Engineer: The binder covers a surface made up of strands, a short helix and neighbouring loops on a putative Se/S carrier protein-like domain-containing protein from the Terrabacteria group.

The target sequence is: MRAKRPTLVITFPTTTAALSWERQCMERKVPGRLIPVPVTITADCGLAWAMPLAERGRLSEMDGPYSALFEMEL

The starting antibody Fv is: VH: QVQLVQSGAEVKKPGSSVKVSCKASGGSIRNYLISWVRQAPGQGLEWMGWIISRYELANYAQKFQGRVIITADESSNTAYMELNSLKSEDTAVYYCAKEIDTYIGRMLVIEPNALDIWGQGTMVTVSS VL: DIVLTQTPLSLPVSLGDQASISCRSSQSLLLNGVDNMLHWYLQKPGQSPKLLIYKASNRFSGVPDRFSGSGSGTDFTLKISRVEAEDLGVYFCSQNTYLQWATFGAGTKLELK

This is the structural model for those sequences.
Amino acid sequence: MRAKRPTLVITFPTTTAALSWERQCMERKVPGRLIPVPVTITADCGLAWAMPLAERGRLSEMDGPYSALFEMEL
Amino acid sequence: QVQLVQSGAEVKKPGSSVKVSCKASGGSIRNYLISWVRQAPGQGLEWMGWIISRYELANYAQKFQGRVIITADESSNTAYMELNSLKSEDTAVYYCAKEIDTYIGRMLVIEPNALDIWGQGTMVTVSS
Amino acid sequence: DIVLTQTPLSLPVSLGDQASISCRSSQSLLLNGVDNMLHWYLQKPGQSPKLLIYKASNRFSGVPDRFSGSGSGTDFTLKISRVEAEDLGVYFCSQNTYLQWATFGAGTKLELK
């Protein structure tokens, strides 16, 4: 039902890394949320960070390990 | 036919800085992950960091944190590596290299991959 | 950090020999249960490194079929079925299972006896 939007999806090596990334985003008011990894993506951790693609310039504000970056419509 | 062409050799004094350029042709640097790797004479390869210009995102190896700045200029299709507070131990050949890039249909995928295209290297000599 | 240990560090050969080079990782390099993110490069004297094998076993374009890679998880091997003069140089393994972290092995020098 929702319109799909250009989305940056970030995958992580571990659940701990994904949760740490979410905390950093919340602290810095970076828009986004954790989602289950989309079915089109294979990742070691089942959680991914989804954020508006337009906010991609804010990636440098967070620290910690991540695995891959995907641009998709969600 | 992507190519990476680097700036020429430099001789520097201790305490100074160097900025090495890496110009891409045959493709847009905006979509590449560009790594910088150095090699001291007679030694192995040492990863320094990378940049993804599209995301304004750079990362550095812990050893170089605070001394290295990696940037890109999309209008000139050029990446740069600046190393500050040079020491004699920084005498090395500095390479830029790009990772294999992947699309799945229209989806841009930036994921870990091998370094398929290397620049020719830039010798930086640090001596008094 | 993920540590890559190459053995041997020096490998003297005669032309026509089979050569085998090992790279062992302190952690599994298997990404998503699919790809082993271990790559092999050759650096000939005075040249930039060149990609030979990516993702453990895939020969890069233009690489002769006498080169083969194998292994999974933490233990990887590069083999050359018959060494030619153009194969002499230093072989590096490399890993990058995460975008933020990349490392190289110390290198194996393939040289004539």

How should I read the comparisons?

Analyst: All structures and binding outcomes here come from computation, with nothing measured. Each step is compared with the incumbent, the best design so far. Residues are numbered sequentially along each chain, without an antibody numbering scheme.

Engineer: We begin with heavy E111T in CDR-H3. What does Glu111 touch, and how does threonine compare?

Analyst: The starting design has no reliable pose, so Glu111 has no contacts to assign. The mutant is superior by the score and becomes the incumbent. Thr111 only grazes target Ala68. A short, uncharged side chain may sit more easily beside that strand than a carboxylate, which is costly to shield from water.

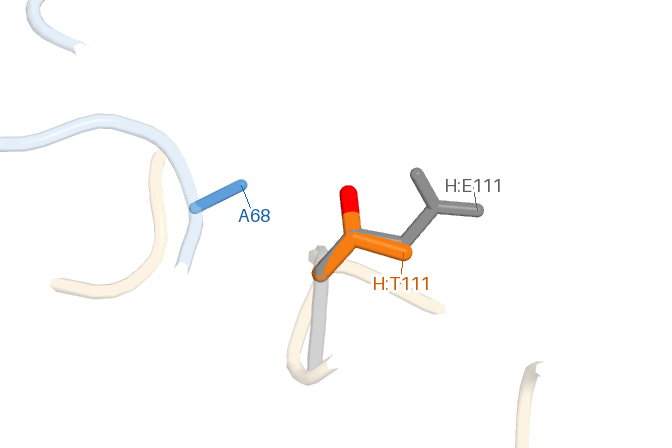
Heavy E111T is shown with target Ala68, with the old side chain in gray, the new one in orange and the target in blue. In every panel, a dashed line is a polar contact in that particular model; some don't hold up in repeat predictions, and the text doesn't count them.

Engineer: Next comes heavy W50I/P112Y. Trp50 in CDR-H2 brushes target Tyr66, and Pro112 in CDR-H3 brushes target Ser67. What happens?

Analyst: The score is essentially level, so the incumbent stays. Ile50 has no stable contact, and Tyr112 just reaches Ser67. Heavy Thr111 gains a hydrogen bond to the Ser67 backbone and packs against Ala68, and heavy Arg30 no longer lies near the like-charged target Arg56. However, heavy Met107 loses its packing on target Glu71, and light Asn32 its bond to the target Thr42 backbone. These changes may cancel.

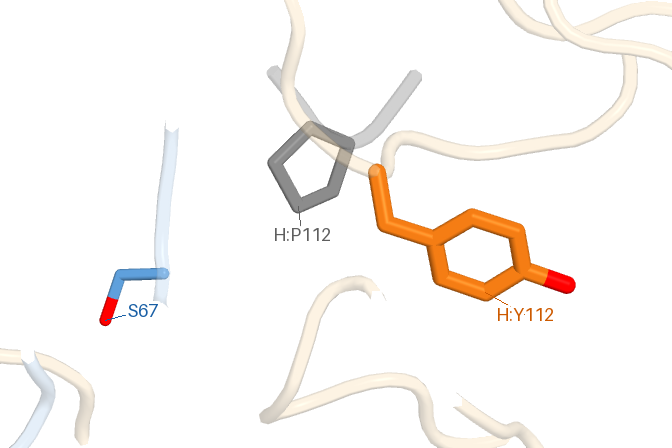
Heavy P112Y is shown beside target Ser67.

Engineer: And heavy P112Y alone, replacing that same lightly touching proline?

Analyst: The modelled interaction gets weaker, and no dependable pose emerges. Proline may help hold the loop's shape, or tyrosine may be crowded. The previous step suggests that W50I offsets the damage, though the contacts don't show how.

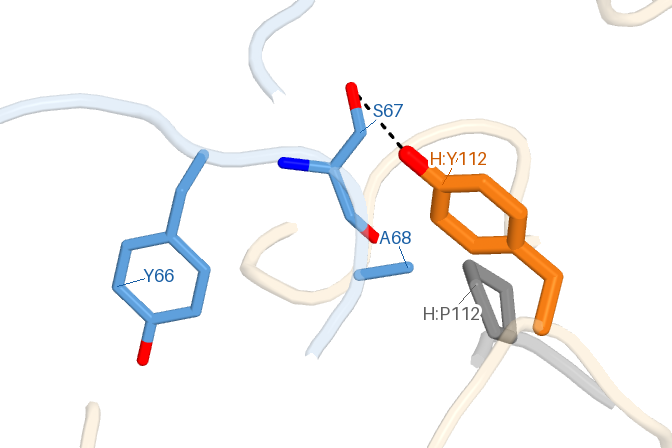
Heavy P112Y is shown with target Tyr66, Ser67 and Ala68.

Engineer: In CDR-L1, light Asn32 packs against target Thr42, Ala43 and Asp44, hydrogen-bonds to the backbones of Thr42 and Asp44, and also bonds to Asp44 through its own backbone. What does N32G do?

Analyst: It makes little difference to the score, and Asn32 is kept. Gly32 retains the backbone bond to Asp44, while heavy Asn59 gains a hydrogen bond to target Tyr66. That may compensate, or the asparagine's bonds may be worth little more than those it could make with water.

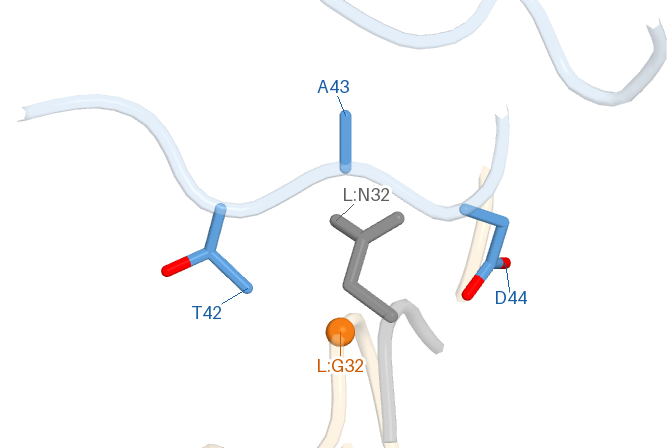
Light N32G is shown against target Thr42, Ala43 and Asp44.

Engineer: Now take heavy Y55R/V109I. Tyr55 in CDR-H2 packs against target Leu8, Arg56, Leu59, Leu69 and Glu71, and hydrogen-bonds to Glu71. Val109 in CDR-H3 rests on target Phe70.

Analyst: The pair is inferior by the score and cannot be placed with confidence. Arginine would bring a positive charge among three leucines and close to target Arg56, which looks unfavorable. The extra bulk of isoleucine could also contribute.

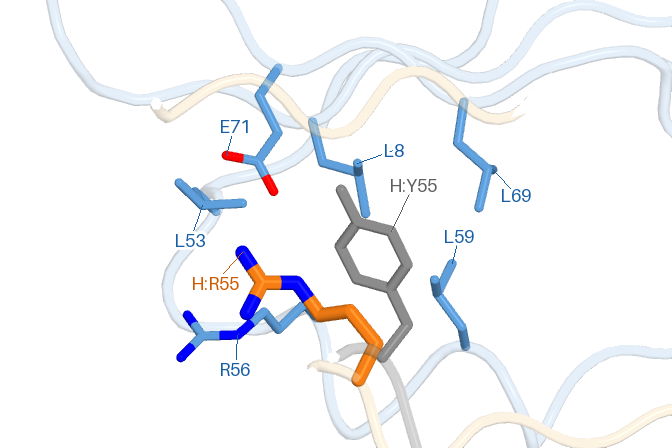
Heavy Y55R, overlaid on the incumbent's pose, is shown with target Leu8, Leu53, Arg56, Leu59, Leu69 and Glu71.

Engineer: How about heavy Y55Q, exchanging that ring and its Glu71 bond for a neutral amide?

Analyst: Predicted binding weakens, again without a trustworthy pose. This single mutation shows that the position matters in itself. Glutamine can donate a hydrogen bond, but it probably cannot replace the broad aromatic surface against the leucines.

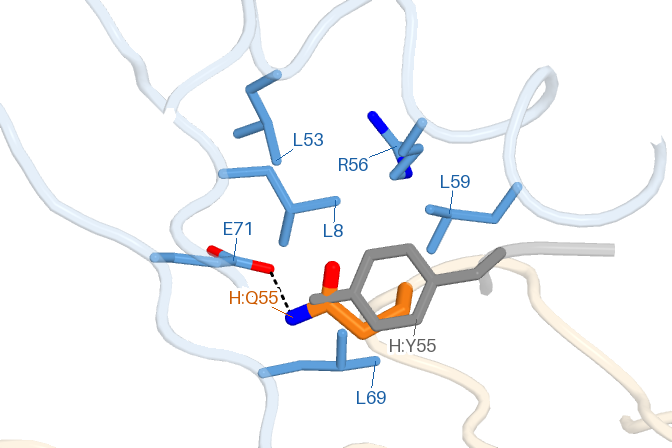
Heavy Y55Q is shown among target Leu8, Leu53, Arg56, Leu59, Leu69 and Glu71.

Engineer: Its neighbour, heavy Glu56, skims target Gly57 and Ser60 on the helix. What follows from reversing the charge with E56K?

Analyst: The two designs score about alike, and the incumbent holds. Lys56 makes no lasting contact, and light Gln100 loses a hydrogen bond to the target Tyr66 backbone. In this pose, position 56 seems exposed enough to accept either charge.

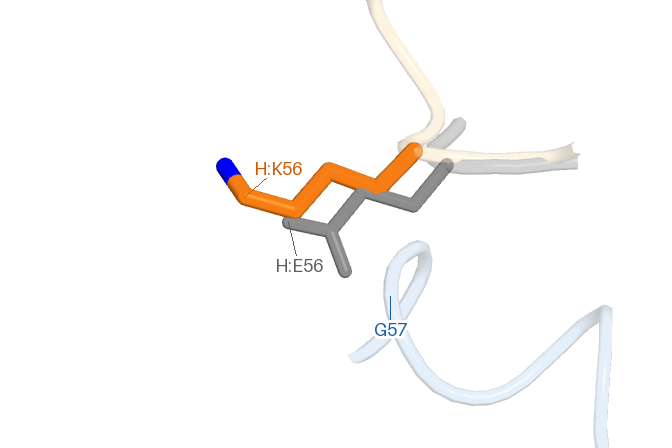
Heavy E56K is shown near target Gly57.

Engineer: In the same loop, heavy Arg54 forms a salt bridge with target Glu71, and its backbone hydrogen-bonds to target Arg56. How does R54K fare?

Analyst: The modelled interaction is practically unchanged, so arginine remains. Lys54 makes both contacts, which suggests that either long, positive side chain can serve.

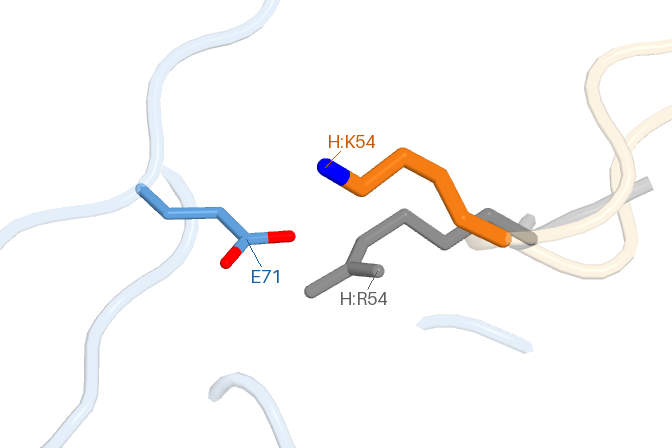
Heavy R54K is shown with target Glu71.

Engineer: And if heavy R54T replaces that salt-bridging arginine?

Analyst: Threonine is inferior by the score, and the pose becomes uncertain. It is uncharged and too short to stand in for the salt bridge. Together with the lysine result, this points to a need for positive charge that can reach Glu71.

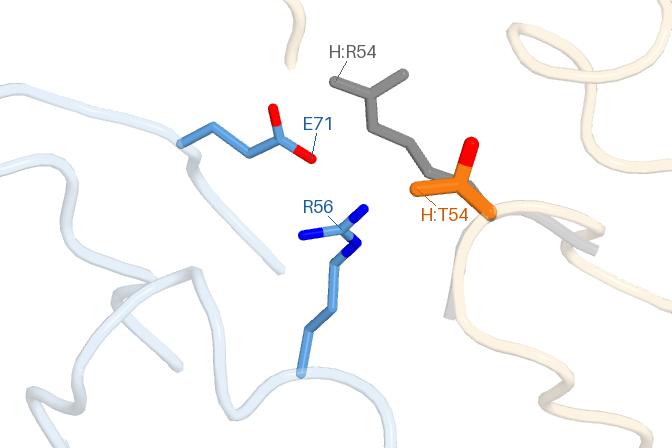
Heavy R54T is shown with target Arg56 and Glu71.

Engineer: The next step combines heavy Y55R with light Y98N. Heavy Tyr55 lies against the target's leucines and Glu71, while light Tyr98 in CDR-L3 packs on target Pro13.

Analyst: This gives a weaker modelled interaction and no convincing pose. Every replacement of heavy Tyr55 has come with a loss, so that ring is the likely cause. The effect of Y98N cannot be separated from it.

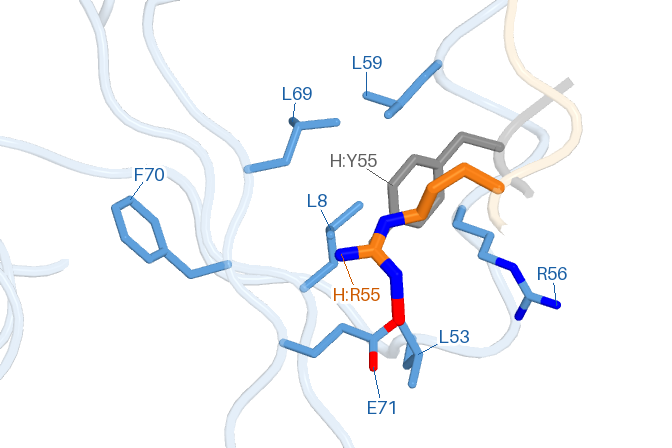
Heavy Y55R is shown with target Leu8, Leu53, Arg56, Leu59, Leu69, Phe70 and Glu71.

Engineer: Light Gln100 in CDR-L3 hydrogen-bonds to the backbones of target Gly64 and Tyr66, and packs against Pro65 and Tyr66. What comes of Q100P?

Analyst: The modelled interaction gets much stronger, and Q100P joins heavy E111T in the incumbent. Pro100 itself only brushes those three residues. Elsewhere, heavy Trp50 now packs on Tyr66, and heavy Glu56 forms a salt bridge with target Arg56 and packs on Gly57. Some packing disappears: heavy Tyr55 on Arg56, heavy Met107 on target Glu71, and light Leu99 on target Ser67. Proline restricts the backbone, so it may fix CDR-L3 in a shape that seats the whole Fv better.

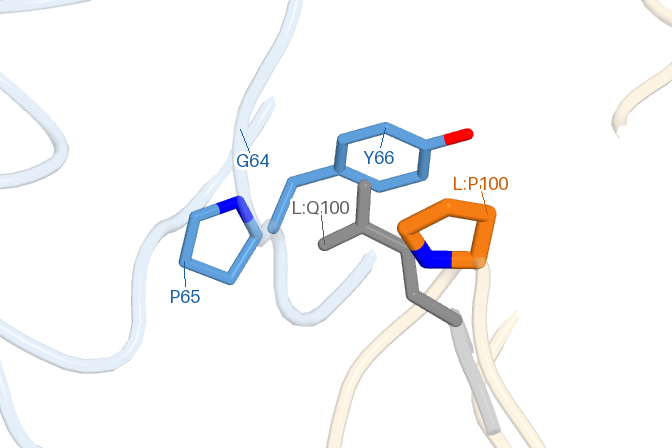
Light Q100P is shown with target Gly64, Pro65 and Tyr66.

Engineer: Back in CDR-H2, heavy Leu57 lies against target Leu59 and Ser60. What about L57A?

Analyst: It is far inferior by the score. Ala57 still touches Leu59 but no longer Ser60, and heavy Asn59 loses its hydrogen bond to target Tyr66. A methyl group probably leaves too much space against the helix, loosening nearby contacts too.

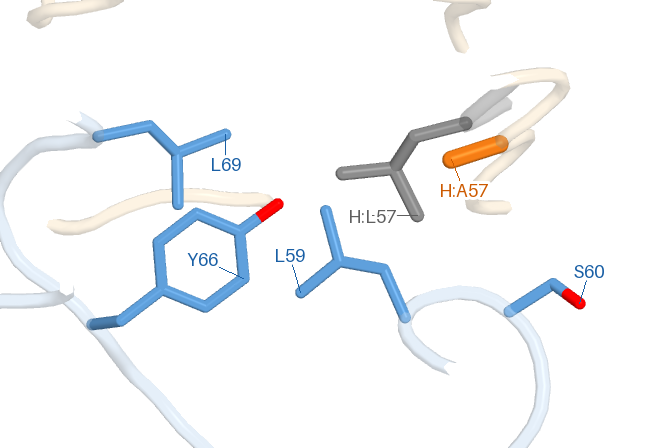
Heavy L57A is shown with target Leu59, Ser60, Tyr66 and Leu69.

Engineer: Light Trp101 in CDR-L3 covers target Gly64 and Pro65. How does W101R compare?

Analyst: Predicted binding becomes much weaker. Arg101 finds no steady partner. Glycine and proline offer a shallow surface that presumably suits a flat indole ring, and neither has a charge to pair with arginine.

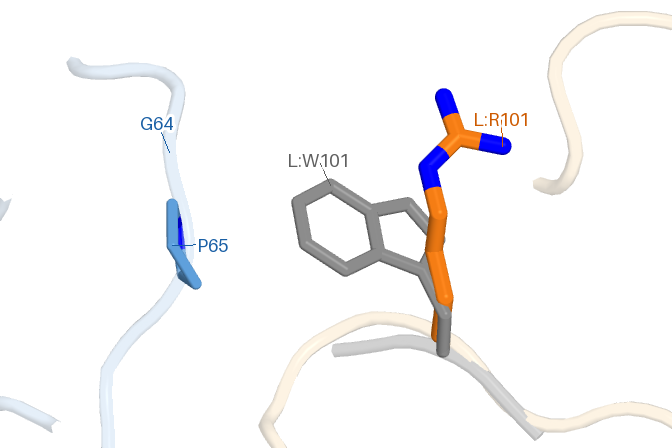
Light W101R is shown beside target Gly64 and Pro65.

Engineer: What about light Y98F, which removes the hydroxyl from the ring resting on target Pro13?

Analyst: The score hardly moves, and the incumbent keeps tyrosine. Phe98 packs on Pro13 as well, so the hydroxyl appears dispensable.

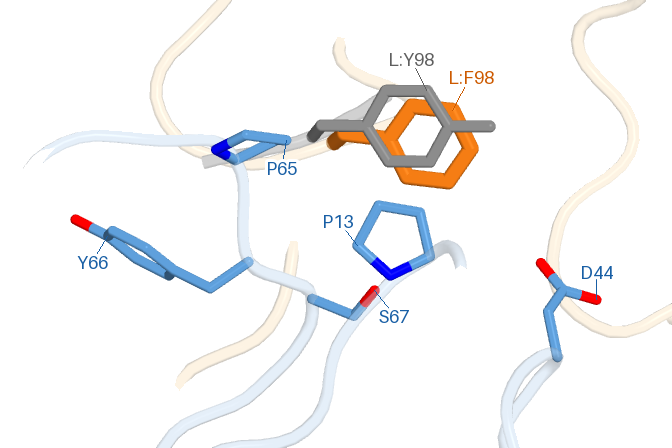
Light Y98F is shown with target Pro13, Asp44, Pro65, Tyr66 and Ser67.

Engineer: Consider heavy I110T with light L30V. Ile110 in CDR-H3 packs on target Leu69, and their backbones share a hydrogen bond. Leu30 in CDR-L1 has no regular target contact.

Analyst: The modelled interaction weakens sharply, leaving no credible pose. Threonine is smaller and more polar than isoleucine, and may weaken the packing that supports the backbone pairing. But L30V could disturb its own loop, so neither mutation can be singled out.

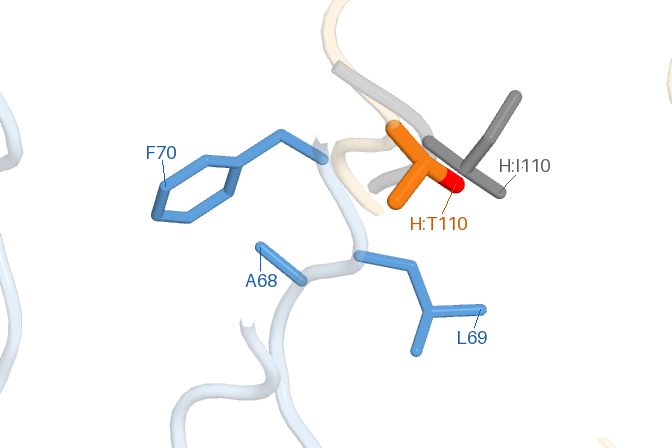
Heavy I110T, overlaid on the incumbent's pose, is shown with target Ala68, Leu69 and Phe70.

Engineer: Then there is heavy E99L with light L31F. Glu99 in CDR-H3 makes no consistent target contact, and Leu31 in CDR-L1 grazes target Asp44 and Ser67. What is the result?

Analyst: This pair is superior by the score, and both mutations are carried forward. Heavy Leu99 still has no steady contact, while light Phe31 packs against Ser67. Light Pro100 now packs on target Tyr66, and heavy Trp50 ceases to. The larger ring may fill a gap, and removing the glutamate's charge may help the loop settle, but their contributions are not separated.

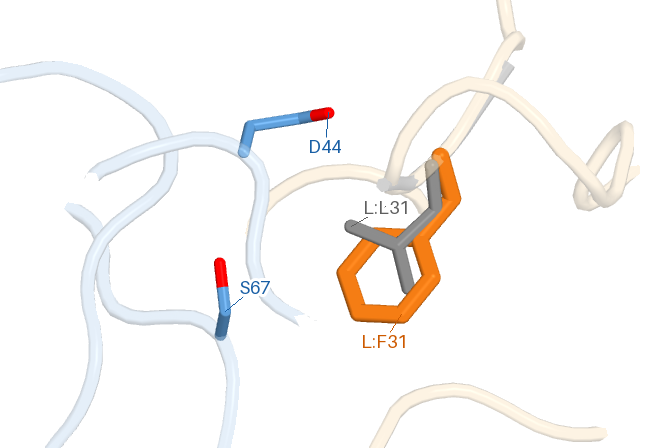
Light L31F is shown with target Asp44 and Ser67.

Engineer: Which design is best overall?

Analyst: The one carrying heavy E99L/E111T and light L31F/Q100P. It is far superior to the start by the score, and its interface is predicted with confidence.

Its sequence is: VH: QVQLVQSGAEVKKPGSSVKVSCKASGGSIRNYLISWVRQAPGQGLEWMGWIISRYELANYAQKFQGRVIITADESSNTAYMELNSLKSEDTAVYYCAKLIDTYIGRMLVITPNALDIWGQGTMVTVSS VL: DIVLTQTPLSLPVSLGDQASISCRSSQSLLFNGVDNMLHWYLQKPGQSPKLLIYKASNRFSGVPDRFSGSGSGTDFTLKISRVEAEDLGVYFCSQNTYLPWATFGAGTKLELK

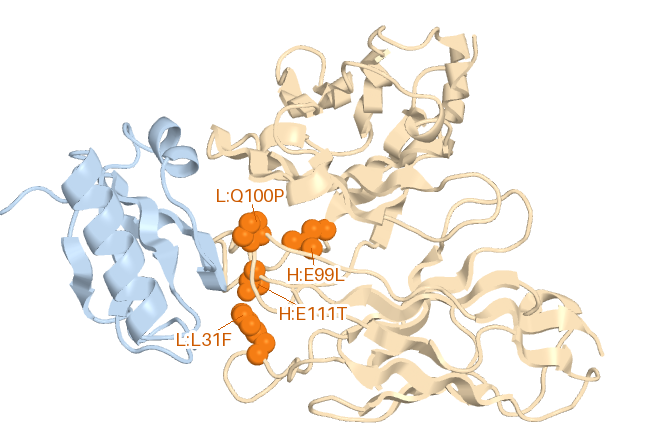
The whole final complex is shown with the target in pale blue, the binder in pale orange and the mutated side chains as orange spheres.

Engineer: So what does this target want from a binder?

Analyst: The predictions favor a firm fit of CDR-H2 against the target's helix and adjacent strands. That means arginine or lysine at heavy 54 for Glu71, tyrosine at heavy 55 for the leucine patch and Glu71, and leucine at heavy 57 for Leu59 and Ser60.

Along the target's strand, they favor threonine over glutamate at heavy 111, which ends up bonded to the Ser67 backbone. Heavy Ile110 pairs with Leu69, and heavy Met107 and Val109 cover Phe70, though none of these three is tested alone. In the light chain, they favor proline at 100 and tryptophan at 101 over target Gly64 to Tyr66, with either tyrosine or phenylalanine at 98 on Pro13. Light Phe31 and heavy Leu99 are supported as a pair.

Light 32 and heavy 56 tolerate the changes tried, although both tests precede Q100P, after which heavy Glu56 forms its salt bridge. The changes predicted to hurt, and so to avoid, are losing the positive charge at heavy 54, trading the rings at heavy 55 or light 101 for flexible polar side chains, shrinking heavy 57, and putting tyrosine at heavy 112 on its own.